# Fitting a helical hairpin to the long helix of a MerR-type protein

The target is a HTH merR-type domain-containing protein from Clostridium. The binder is an 83-residue minibinder, two helices joined by a short loop.

Target sequence: MSDIKLISIKELATRWGKDEGTIRRYIREGVLAPCTNVPGIMFHPDIIERMEGVNINPMSPIERRNLVNQINLLKKENESLKNILGNILSESSKVINLINLKE

Starting binder: SKETKIKILKKIIAILIKAIRSIQKEVDDIIAESEELLKGNFDSEAKKKVIKGIKKIRALNKKLRALEKQLTKVRKQLKAAEA

The two are predicted to dock like this:
């Protein structure tokens, strides 16, 4: 849930310098898809920005970089754990050759 | 008896090893999925998945540390029982 302000046909027409009828034609032609389950004809700003080439990635470069950095940090932490566990698993695997006795 | 205790400890070690290997694979899978999502068309759905994945990896890494400590403890108990 966010404070996303949907864009009306009137607002989009003004934004693109077009008649409202032209925006309606874009909808009929399948160029432009309005939101579903919303009263009236409204557009999600992310879709409009993508069409305009303003937002090539739907998420900001800063947000994306932050998530990439978090993943890379967790990868390094996990790799350290794999190294620590590697010796323990090797030593413990000698013990588990008795697993066949479980059955 | 001593023999019964050794059997139980070896079974516990086998369970811990299996859990550790399963969690390691799960972390690898989540990282691979998250990296793929971050490279593609990153919409709000993909963002939610990556954030959820980050939380999961943190929890799984913490669980791996706990399992390592448990395995170390049980290994010591086995050595003592076998002496």
């Amino acid at each position: 849930m966010s404070d996303i302000k949907l864009i009306s046909i009137k607002e989009l027409a003004t934004r693109w310098g077009k008649d409202e009828g032209t925006i309606r034609r874009y909808i009929r032609e399948g160029v432009l898809a309005p939101c579903t389950n919303v009263p009236g004809i409204m557009f999600h700003p992310d879709i409009i920005e993508r069409m305009e080439g303003v937002n090539i990635n739907p998420m900001s470069p800063i947000e994306r970089r932050n998530l990439v950095n978090q993943i890379n940090l967790l990868k390094k932490e996990n790799e350290s754990l794999k190294n620590i566990l590697g010796n323990i698993l090797s030593e413990s695997s000698k013990v588990i050759n008795l697993i066949n006795l479980k059955e | 008896s001593k023999e019964t205790k050794i059997k139980i400890l070896k079974k516990i070690i086998a369970i811990l090893i299996k859990a550790i290997r399963s969690i390691q694979k799960e972390v690898d899978d989540i990282i691979a999925e998250s990296e793929e999502l971050l490279k593609g068309n990153f919409d709000s759905e993909a963002k939610k998945k990556v954030i959820k994945g980050i939380k999961k990896i943190r929890a799984l890494n913490k669980k791996l540390r706990a399992l390592e400590k448990q395995l170390t403890k049980v290994r010591k108990q086995l050595k003592a029982a076998e002496a």

Proteins of the MerR family are typically transcription regulators that pair up through a long helix. The site here lies on helical target residues from Glu63 to Lys102. A greasy stripe runs along it, including Leu67, Ile71, Leu74, Leu81, Leu85, Ile88 and Ile96, with charged residues such as Glu63, Lys75, Glu77 and Lys82 beside it. Binder helix 1 runs antiparallel to this surface, from Lys10 near target Val95 to Leu38 near target Arg64. Helix 2 runs back the other way, from Lys47 near Glu63 to Arg75 near Ser92.

Structures and binding effects alike are computed; however plausible, they are predictions, not measurements. Each round changes the best design so far, called the reference, and a variant replaces it only if it is predicted to do better.

## Round 1: p.Ile17Thr, p.Gln24Glu, p.Asp29Asn

All three mutations sit on binder helix 1. In the reference, Ile17 lies against target Leu89, Ser92 and Ile96. Gln24 makes only slight contact with Lys82, Leu85 and Leu89, and Asp29 has no steady partner.

Once the three mutations are introduced, the predicted interaction between binder and target persists essentially unaltered, so the reference stays. Thr17 keeps Leu89 but gives up Ser92 and Ile96, while Glu24 now rests on Lys82. Opposite charges at that last contact may help offset the smaller, more polar residue at 17.

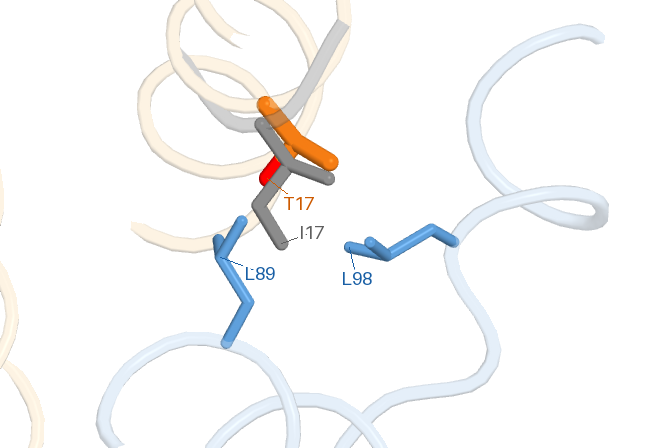
Close-up of p.Ile17Thr near target Leu89 and Leu98, with the old side chain in gray, the new one in orange, the target's residues in blue, and the old binder laid onto the new pose. Throughout, dashed lines are the polar contacts of just the one model drawn; the text goes by what most predictions agree on, which may be fewer bonds.

## Round 2: p.Asp28Glu, p.Arg58Lys

Asp28, on helix 1, forms a salt bridge with target Lys82. Arg58, on helix 2, hydrogen-bonds to target Gln70 and lies against Leu74.

Per the model, this pair probably leaves recognition of the target intact, and the reference is kept. Glu28 holds the salt bridge, as expected of a residue with the same charge. Lys58 stays on Leu74 but loses the hydrogen bond to Gln70, which suggests that this bond contributes little to the prediction.

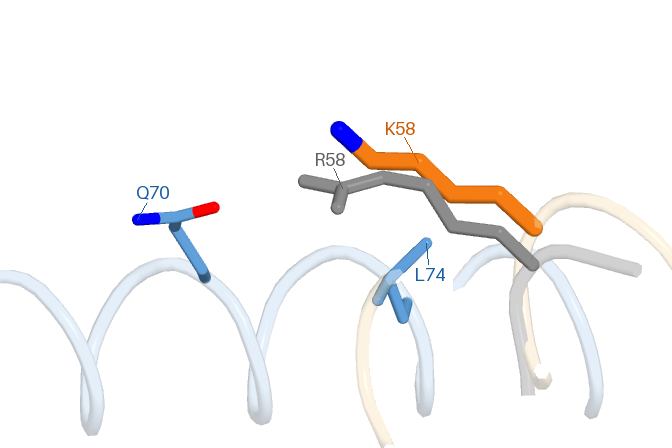
Close-up of p.Arg58Lys beside target Gln70 and Leu74.

## Round 3: p.Lys39Gln, p.Arg58His

Lys39, near the end of helix 1, only grazes target Arg64. Arg58 is again the residue that bonds to Gln70 and covers Leu74.

The two mutations are predicted to be neutral for binding, and the reference does not change. Gln39 has no steady contact. His58, like Lys58 before it, remains on Leu74 without the bond to Gln70. Contact with Leu74 may be the more useful part of this residue's role.

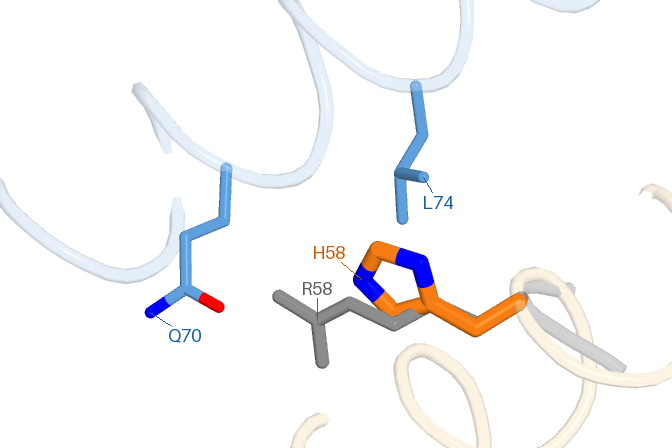
Close-up of p.Arg58His beside target Gln70 and Leu74.

## Round 4: p.Asn41Pro, p.Ala83Ser

Asn41 is in the loop between the helices, where it lightly brushes target Arg50 and Pro58. Ala83 is the binder's last residue and touches nothing steadily.

With these mutations, the binder appears in the prediction to bind the target just as tightly; the reference stands. Pro41 loses the slight contacts and Ser83 gains none. Neither position seems to have had much to lose.

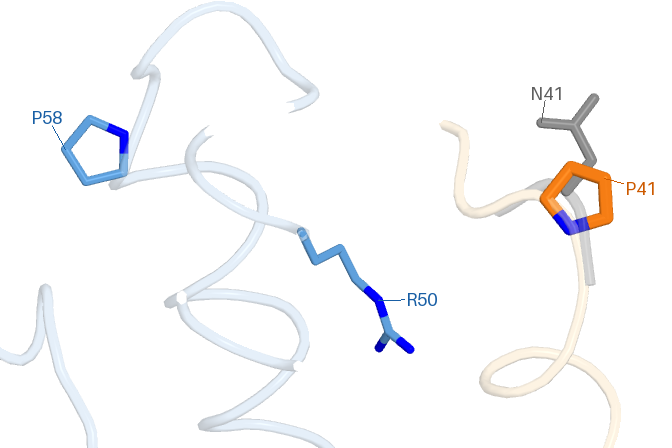
Close-up of p.Asn41Pro near target Arg50 and Pro58.

## Round 5: p.Arg21Tyr, p.Leu38Lys, p.Asp43Met

Arg21, on helix 1, hydrogen-bonds to target Ser93. Leu38, lower on the same helix, covers target Val68, while its backbone hydrogen-bonds to Arg64. Asp43, in the loop, lightly touches Pro58.

Grafting these three onto the reference is predicted to loosen its grip on the target severely, so they are dropped. The model finds no reliable placement for the variant, and no new contacts can be read. One likely contributor is Lys38, which puts a positive charge where a greasy side chain met Val68, close to the positive Arg64. The round does not separate it from the other two.

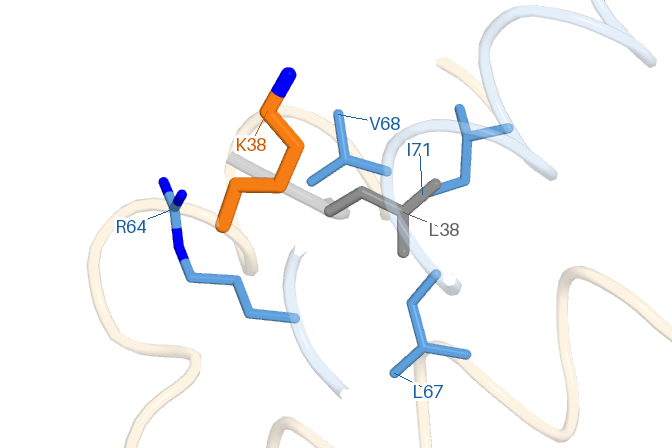
Close-up of p.Leu38Lys near target Arg64, Leu67, Val68 and Ile71.

## Round 6: p.Gln24Glu, p.Arg75His

Gln24 has the same slight contacts with Lys82, Leu85 and Leu89 as before. Arg75, toward the end of helix 2, lies on target Ile88 and hydrogen-bonds to Ser92.

With both mutations applied, binding to the target is presumably enhanced, and this design becomes the reference. Glu24 again sits on Lys82. His75 keeps Ile88 and the bond to Ser92, and also packs against Glu91 and Ser92. The smaller aromatic ring may suit this mixed greasy and polar patch, but the two mutations arrived together, so neither can claim the gain.

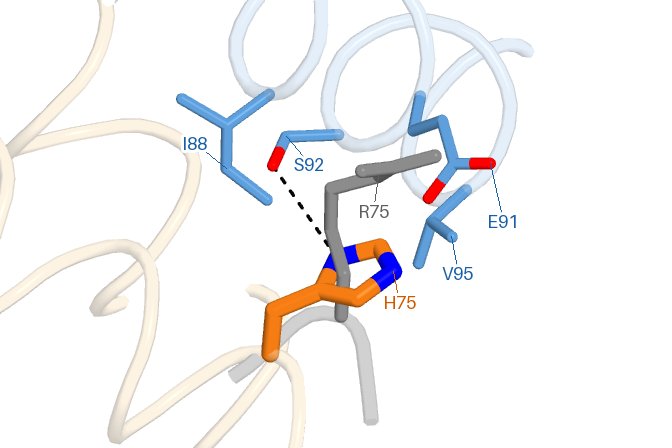
Close-up of p.Arg75His near target Ile88, Glu91, Ser92 and Val95.

## Round 7: p.Leu38Phe, p.Phe42Met, p.Glu68Arg

Leu38 now covers Leu67 and Val68, with its backbone still bonded to Arg64. Phe42, in the loop, rests on Met59, Arg64 and Leu67. Glu68, on helix 2, lies against Ile84 and Leu85.

Once these mutations are introduced, the predicted interaction with the target weakens sharply, and the reference is retained. Phe38 keeps its neighbors and adds side-chain contact with Arg64. Met42, however, keeps only Met59, and Arg68 only Leu85. Losing the aromatic ring at 42 may be part of the cost, though the three changes are not separated.

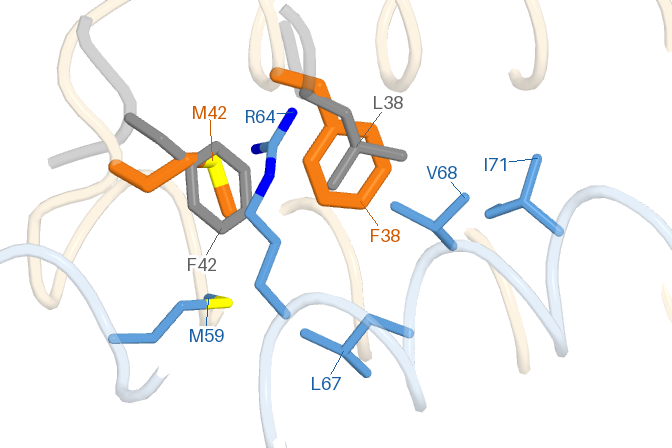
Close-up of p.Leu38Phe and p.Phe42Met near target Met59, Arg64, Leu67, Val68 and Ile71.

## Round 8: p.Ile20Phe, p.Ile57Tyr, p.Glu68Ile, p.His75Trp

Ile20, on helix 1, packs on target Leu85 and Leu89. On helix 2, Ile57 covers Leu74, Glu68 meets Ile84 and Leu85, and His75 holds its contacts with Ile88, Glu91 and Ser92.

Per the model, the four together probably impair recognition of the target badly, and they are not carried forward. The variant's placement is too uncertain for its contacts to be interpreted. Three of the new side chains are large aromatics replacing smaller residues, so crowding is a reasonable suspicion.

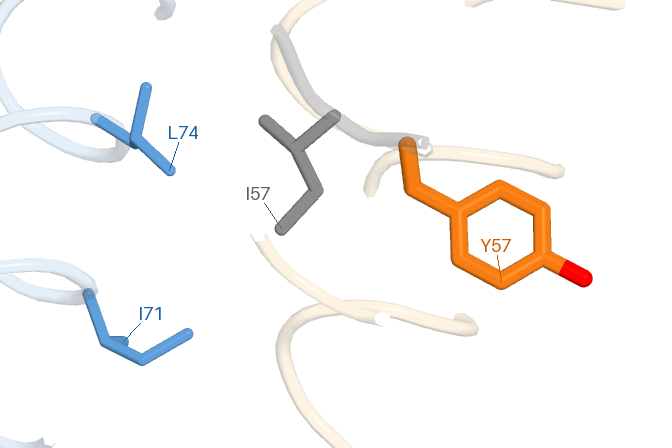
Close-up of p.Ile57Tyr near target Ile71 and Leu74, with the variant laid onto the earlier design's pose.

## Round 9: p.Ile31Ala, p.Leu38Ile, p.Phe42Leu, p.Ile54Leu

Ile31, on helix 1, packs on target Lys75. Leu38 and Phe42 have the contacts described in round 7. Ile54, on helix 2, nestles among Gln70, Ile71 and Leu74.

The set is predicted to be unfavorable for binding, by a plain margin, and the reference remains. Ala31, Ile38 and Leu54 keep their predecessors' partners. Leu42 touches only Arg64, without Met59 or Leu67. As with Met42, the missing aromatic ring may matter, but this remains a combined result.

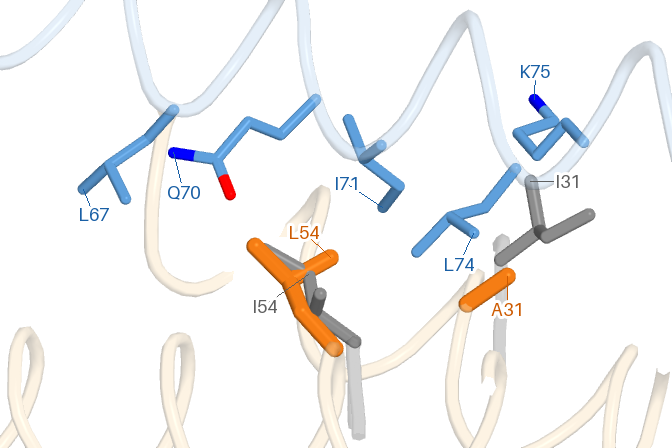
Close-up of p.Ile54Leu and p.Ile31Ala near target Leu67, Gln70, Ile71, Leu74 and Lys75.

## Round 10: p.Ile13Thr, p.Glu24Ile, p.Val50Leu, p.Leu71Asn

Ile13, on helix 1, contacts target Ser92 and Ile96, and Glu24 sits on Lys82. On helix 2, Val50 covers Leu67 and Leu71 covers Ile88 and Ser92.

With these four, the binder appears in the prediction to bind the target far less tightly, and the reference holds. Thr13 keeps only Ile96 and Asn71 only Ile88, while Ile24 and Leu50 keep their contacts. Polar Asn71 is probably a poorer match for Ile88, and Ile24 no longer offers a negative charge to Lys82.

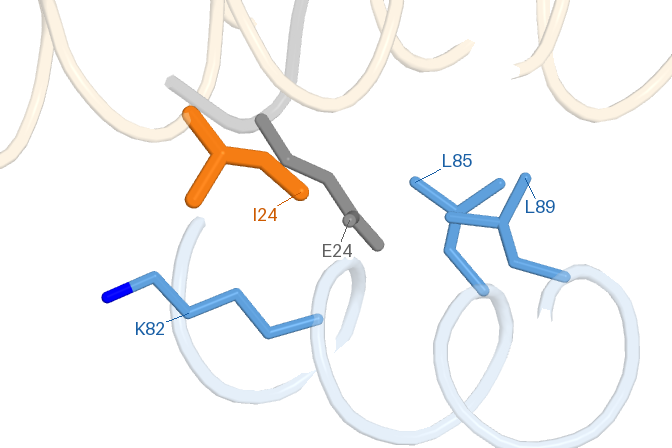
Close-up of p.Glu24Ile near target Lys82, Leu85 and Leu89.

## Round 11: p.Lys47Gln, p.Ile51Glu, p.Ile54Val, p.Ile57Leu

All four mutations are on helix 2. Lys47 forms a salt bridge with target Glu63 and packs on Met59. Ile51 rests on Leu67, Ile54 on Gln70, Ile71 and Leu74, and Ile57 on Leu74.

Grafting them onto the reference leaves its predicted grip on the target unchanged, so the reference is not replaced. Gln47 gives up the salt bridge, Glu51 stays on Leu67, Val54 drops Leu74, and Leu57 retains it. Leucine and isoleucine are similar in size and greasiness, which fits the easy exchange at 57.

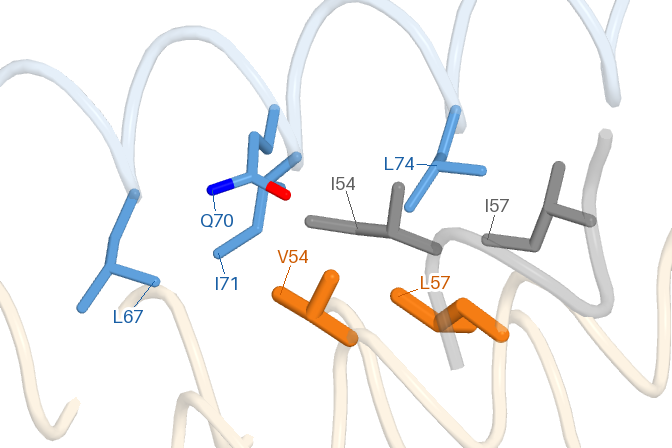
Close-up of p.Ile54Val and p.Ile57Leu near target Leu67, Gln70, Ile71 and Leu74.

## Round 12: p.Asp28Arg, p.Ser34Ile, p.Ile51Phe, p.Thr72Trp

On helix 1, Asp28 holds its salt bridge with Lys82 and Ser34 touches target Ile71. On helix 2, Ile51 covers Leu67 and Thr72 only skims Ile88.

With all four applied, binding to the target is presumably much reduced, and the reference is unchanged. The binder shifts on the target. Arg28 has no steady contact, while Trp72 packs on Ile88 and Glu91. Arg28 carries the same charge as Lys82, so repulsion probably replaces the former attraction, although the other changes may also contribute.

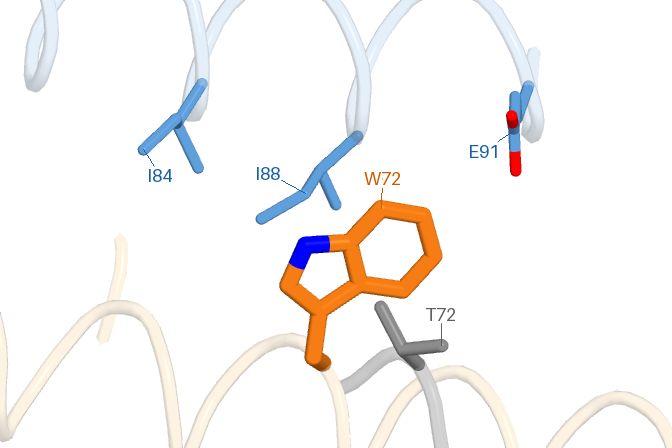
Close-up of p.Thr72Trp near target Ile84, Ile88 and Glu91.

## Round 13: p.Ser44Gly, p.Lys47Glu, p.Glu82Ala

Ser44, at the start of helix 2, has no steady contact. Lys47 pairs with target Glu63 and packs on Met59. Glu82, at the far end of the helix, touches nothing steadily.

Once these mutations are introduced, the predicted interaction with the target strengthens, and the variant becomes the reference. Gly44 lightly touches Asn57, and Ala82 now packs on Ile99. Glu47 stays on Met59 but places its negative charge near that of Glu63, which would not be expected to help. The uncharged Ala82 against a greasy residue is the likelier benefit, though nothing here isolates it.

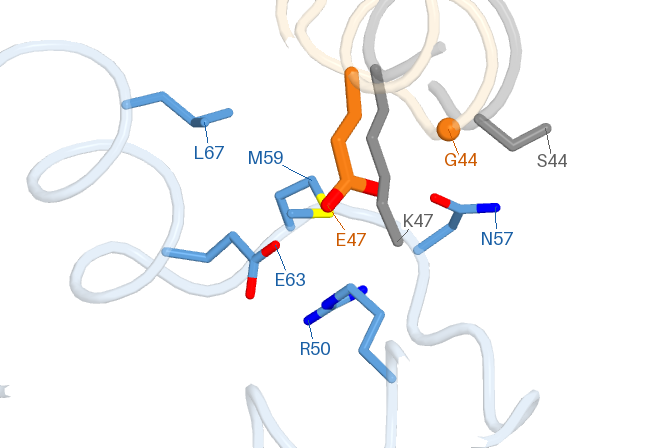
Close-up of p.Lys47Glu and p.Ser44Gly near target Arg50, Asn57, Met59, Glu63 and Leu67, with the old binder laid onto the new pose.

## Round 14: p.Lys2Arg, p.Val27Ala, p.Ile51Glu, p.Ile54Val

Lys2, near the start of helix 1, is free of the target, and Val27, on the same helix, packs on Asn78. On helix 2, Ile51 rests on Leu67, and Ile54 reaches Leu67, Gln70, Ile71 and Leu74.

Per the model, this set probably enhances recognition of the target, and it becomes the reference. Arg2 remains free and Ala27 only grazes Asn78. Glu51 keeps Leu67 despite lying near Glu63, and Val54 keeps all its partners but Leu67. Nearby, Ile31 gains Asn78 and Val50 gains Ile71. These contacts do not clearly explain the improvement.

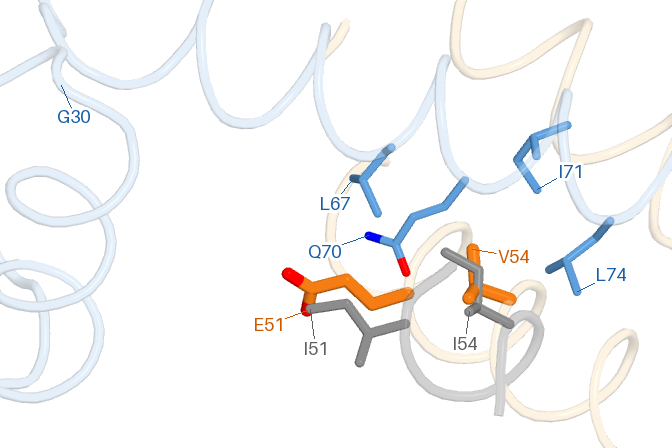
Close-up of p.Ile54Val and p.Ile51Glu near target Gly30, Leu67, Gln70, Ile71 and Leu74.

## Round 15: p.Glu24Leu, p.Arg58Lys, p.Leu64Met, p.Lys79Ala

Glu24 sits on Lys82, and Arg58 bonds to Gln70 while covering Leu74. Leu64, on helix 2, packs on target Leu81 and Leu85. Lys79, farther along, just reaches Val95.

The combination is predicted to be strongly unfavorable for binding, and the reference stays in place. Leu24 still touches Lys82 but brings no charge to attract it. Met64 loses Leu85, Lys58 loses the bond to Gln70, and Ala79 changes little. The missing charge at 24 is a plausible contributor, not an isolated cause.

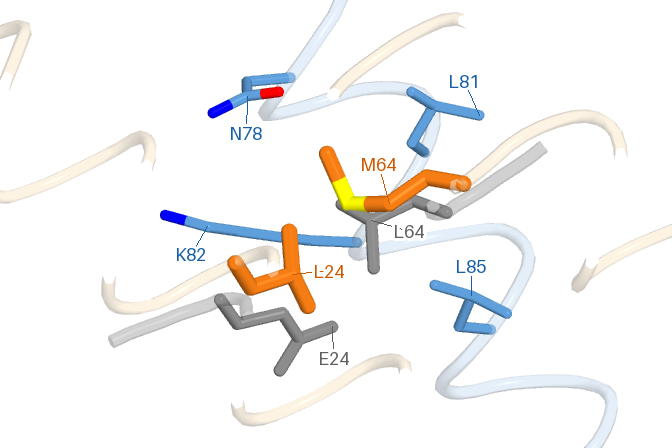
Close-up of p.Leu64Met and p.Glu24Leu near target Asn78, Leu81, Lys82 and Leu85.

## Round 16: p.Ile57Leu, p.Leu60Asp, p.Thr72Ala

These mutations are all on helix 2. Ile57 covers Leu74, Leu60 has no steady contact with the target, and Thr72 only skims Ile88.

With them, the binder appears in the prediction to bind the target just as tightly, so the reference is not replaced. Leu57 still covers Leu74, Asp60 remains free of the target, and Ala72 makes the same slight contact as threonine. A charge at 60 is probably tolerated because it does not press on the greasy stripe.

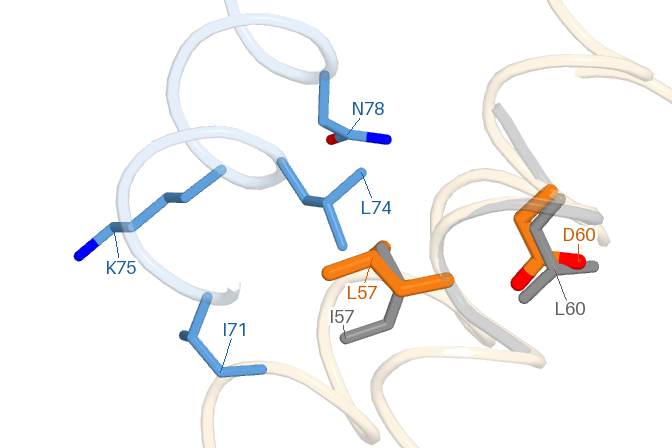
Close-up of p.Ile57Leu and p.Leu60Asp near target Ile71, Leu74, Lys75 and Asn78, with the old binder laid onto the new pose.

## The final design

The best design overall is the one from round 14, which combines the mutations of rounds 6, 13 and 14. It is predicted to bind far better than the starting binder.

Final binder: SRETKIKILKKIIAILIKAIRSIEKEADDIIAESEELLKGNFDGEAEKKVEKGVKKIRALNKKLRALEKQLTKVHKQLKAAAA

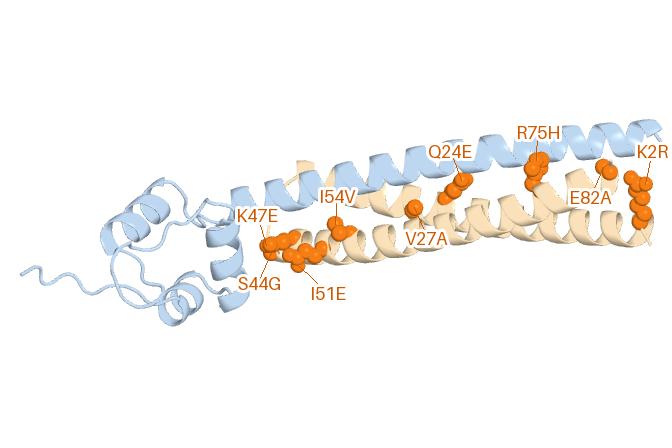
The whole final complex, with the target in pale blue, the binder in pale orange, and the side chains that differ from the start as orange spheres.

## What this target wants from a binder

The predictions favor a continuous greasy seam against the target's stripe. Binder Leu38, Phe42, Val50, Val54, Ile57, Leu64 and Leu71 carry much of it, with Ile20 and Ile31 on the other helix. Phe42 looks worth keeping: both methionine and leucine there came in losing sets. So did lysine, phenylalanine and isoleucine at 38, and asparagine at 71. Position 57 accepts isoleucine or leucine, and 54 accepts isoleucine or valine.

Beside the seam, target Lys82 favors acidic partners. Glutamate at 24 appeared in neutral and improved designs, whereas isoleucine and leucine appeared only in losing ones. At 28, aspartate or glutamate keeps the salt bridge, while arginine came with a large predicted loss. Histidine at 75 and alanine at 82 came with gains, but always in company.

Not every polar contact matters equally. Losing the bond from Arg58 to Gln70 was neutral in two separate pairs, and losing the salt bridge from Lys47 to Glu63 was tolerated too. The gains that came with glutamate at 47 and 51, near Glu63, remain unexplained and are no general rule.

What the predictions advise against is a positive charge facing Lys82 or Arg64, polar residues in the seam, and several bulky aromatics added at once. Since most losses came from combined mutations, testing these changes singly is the natural next step.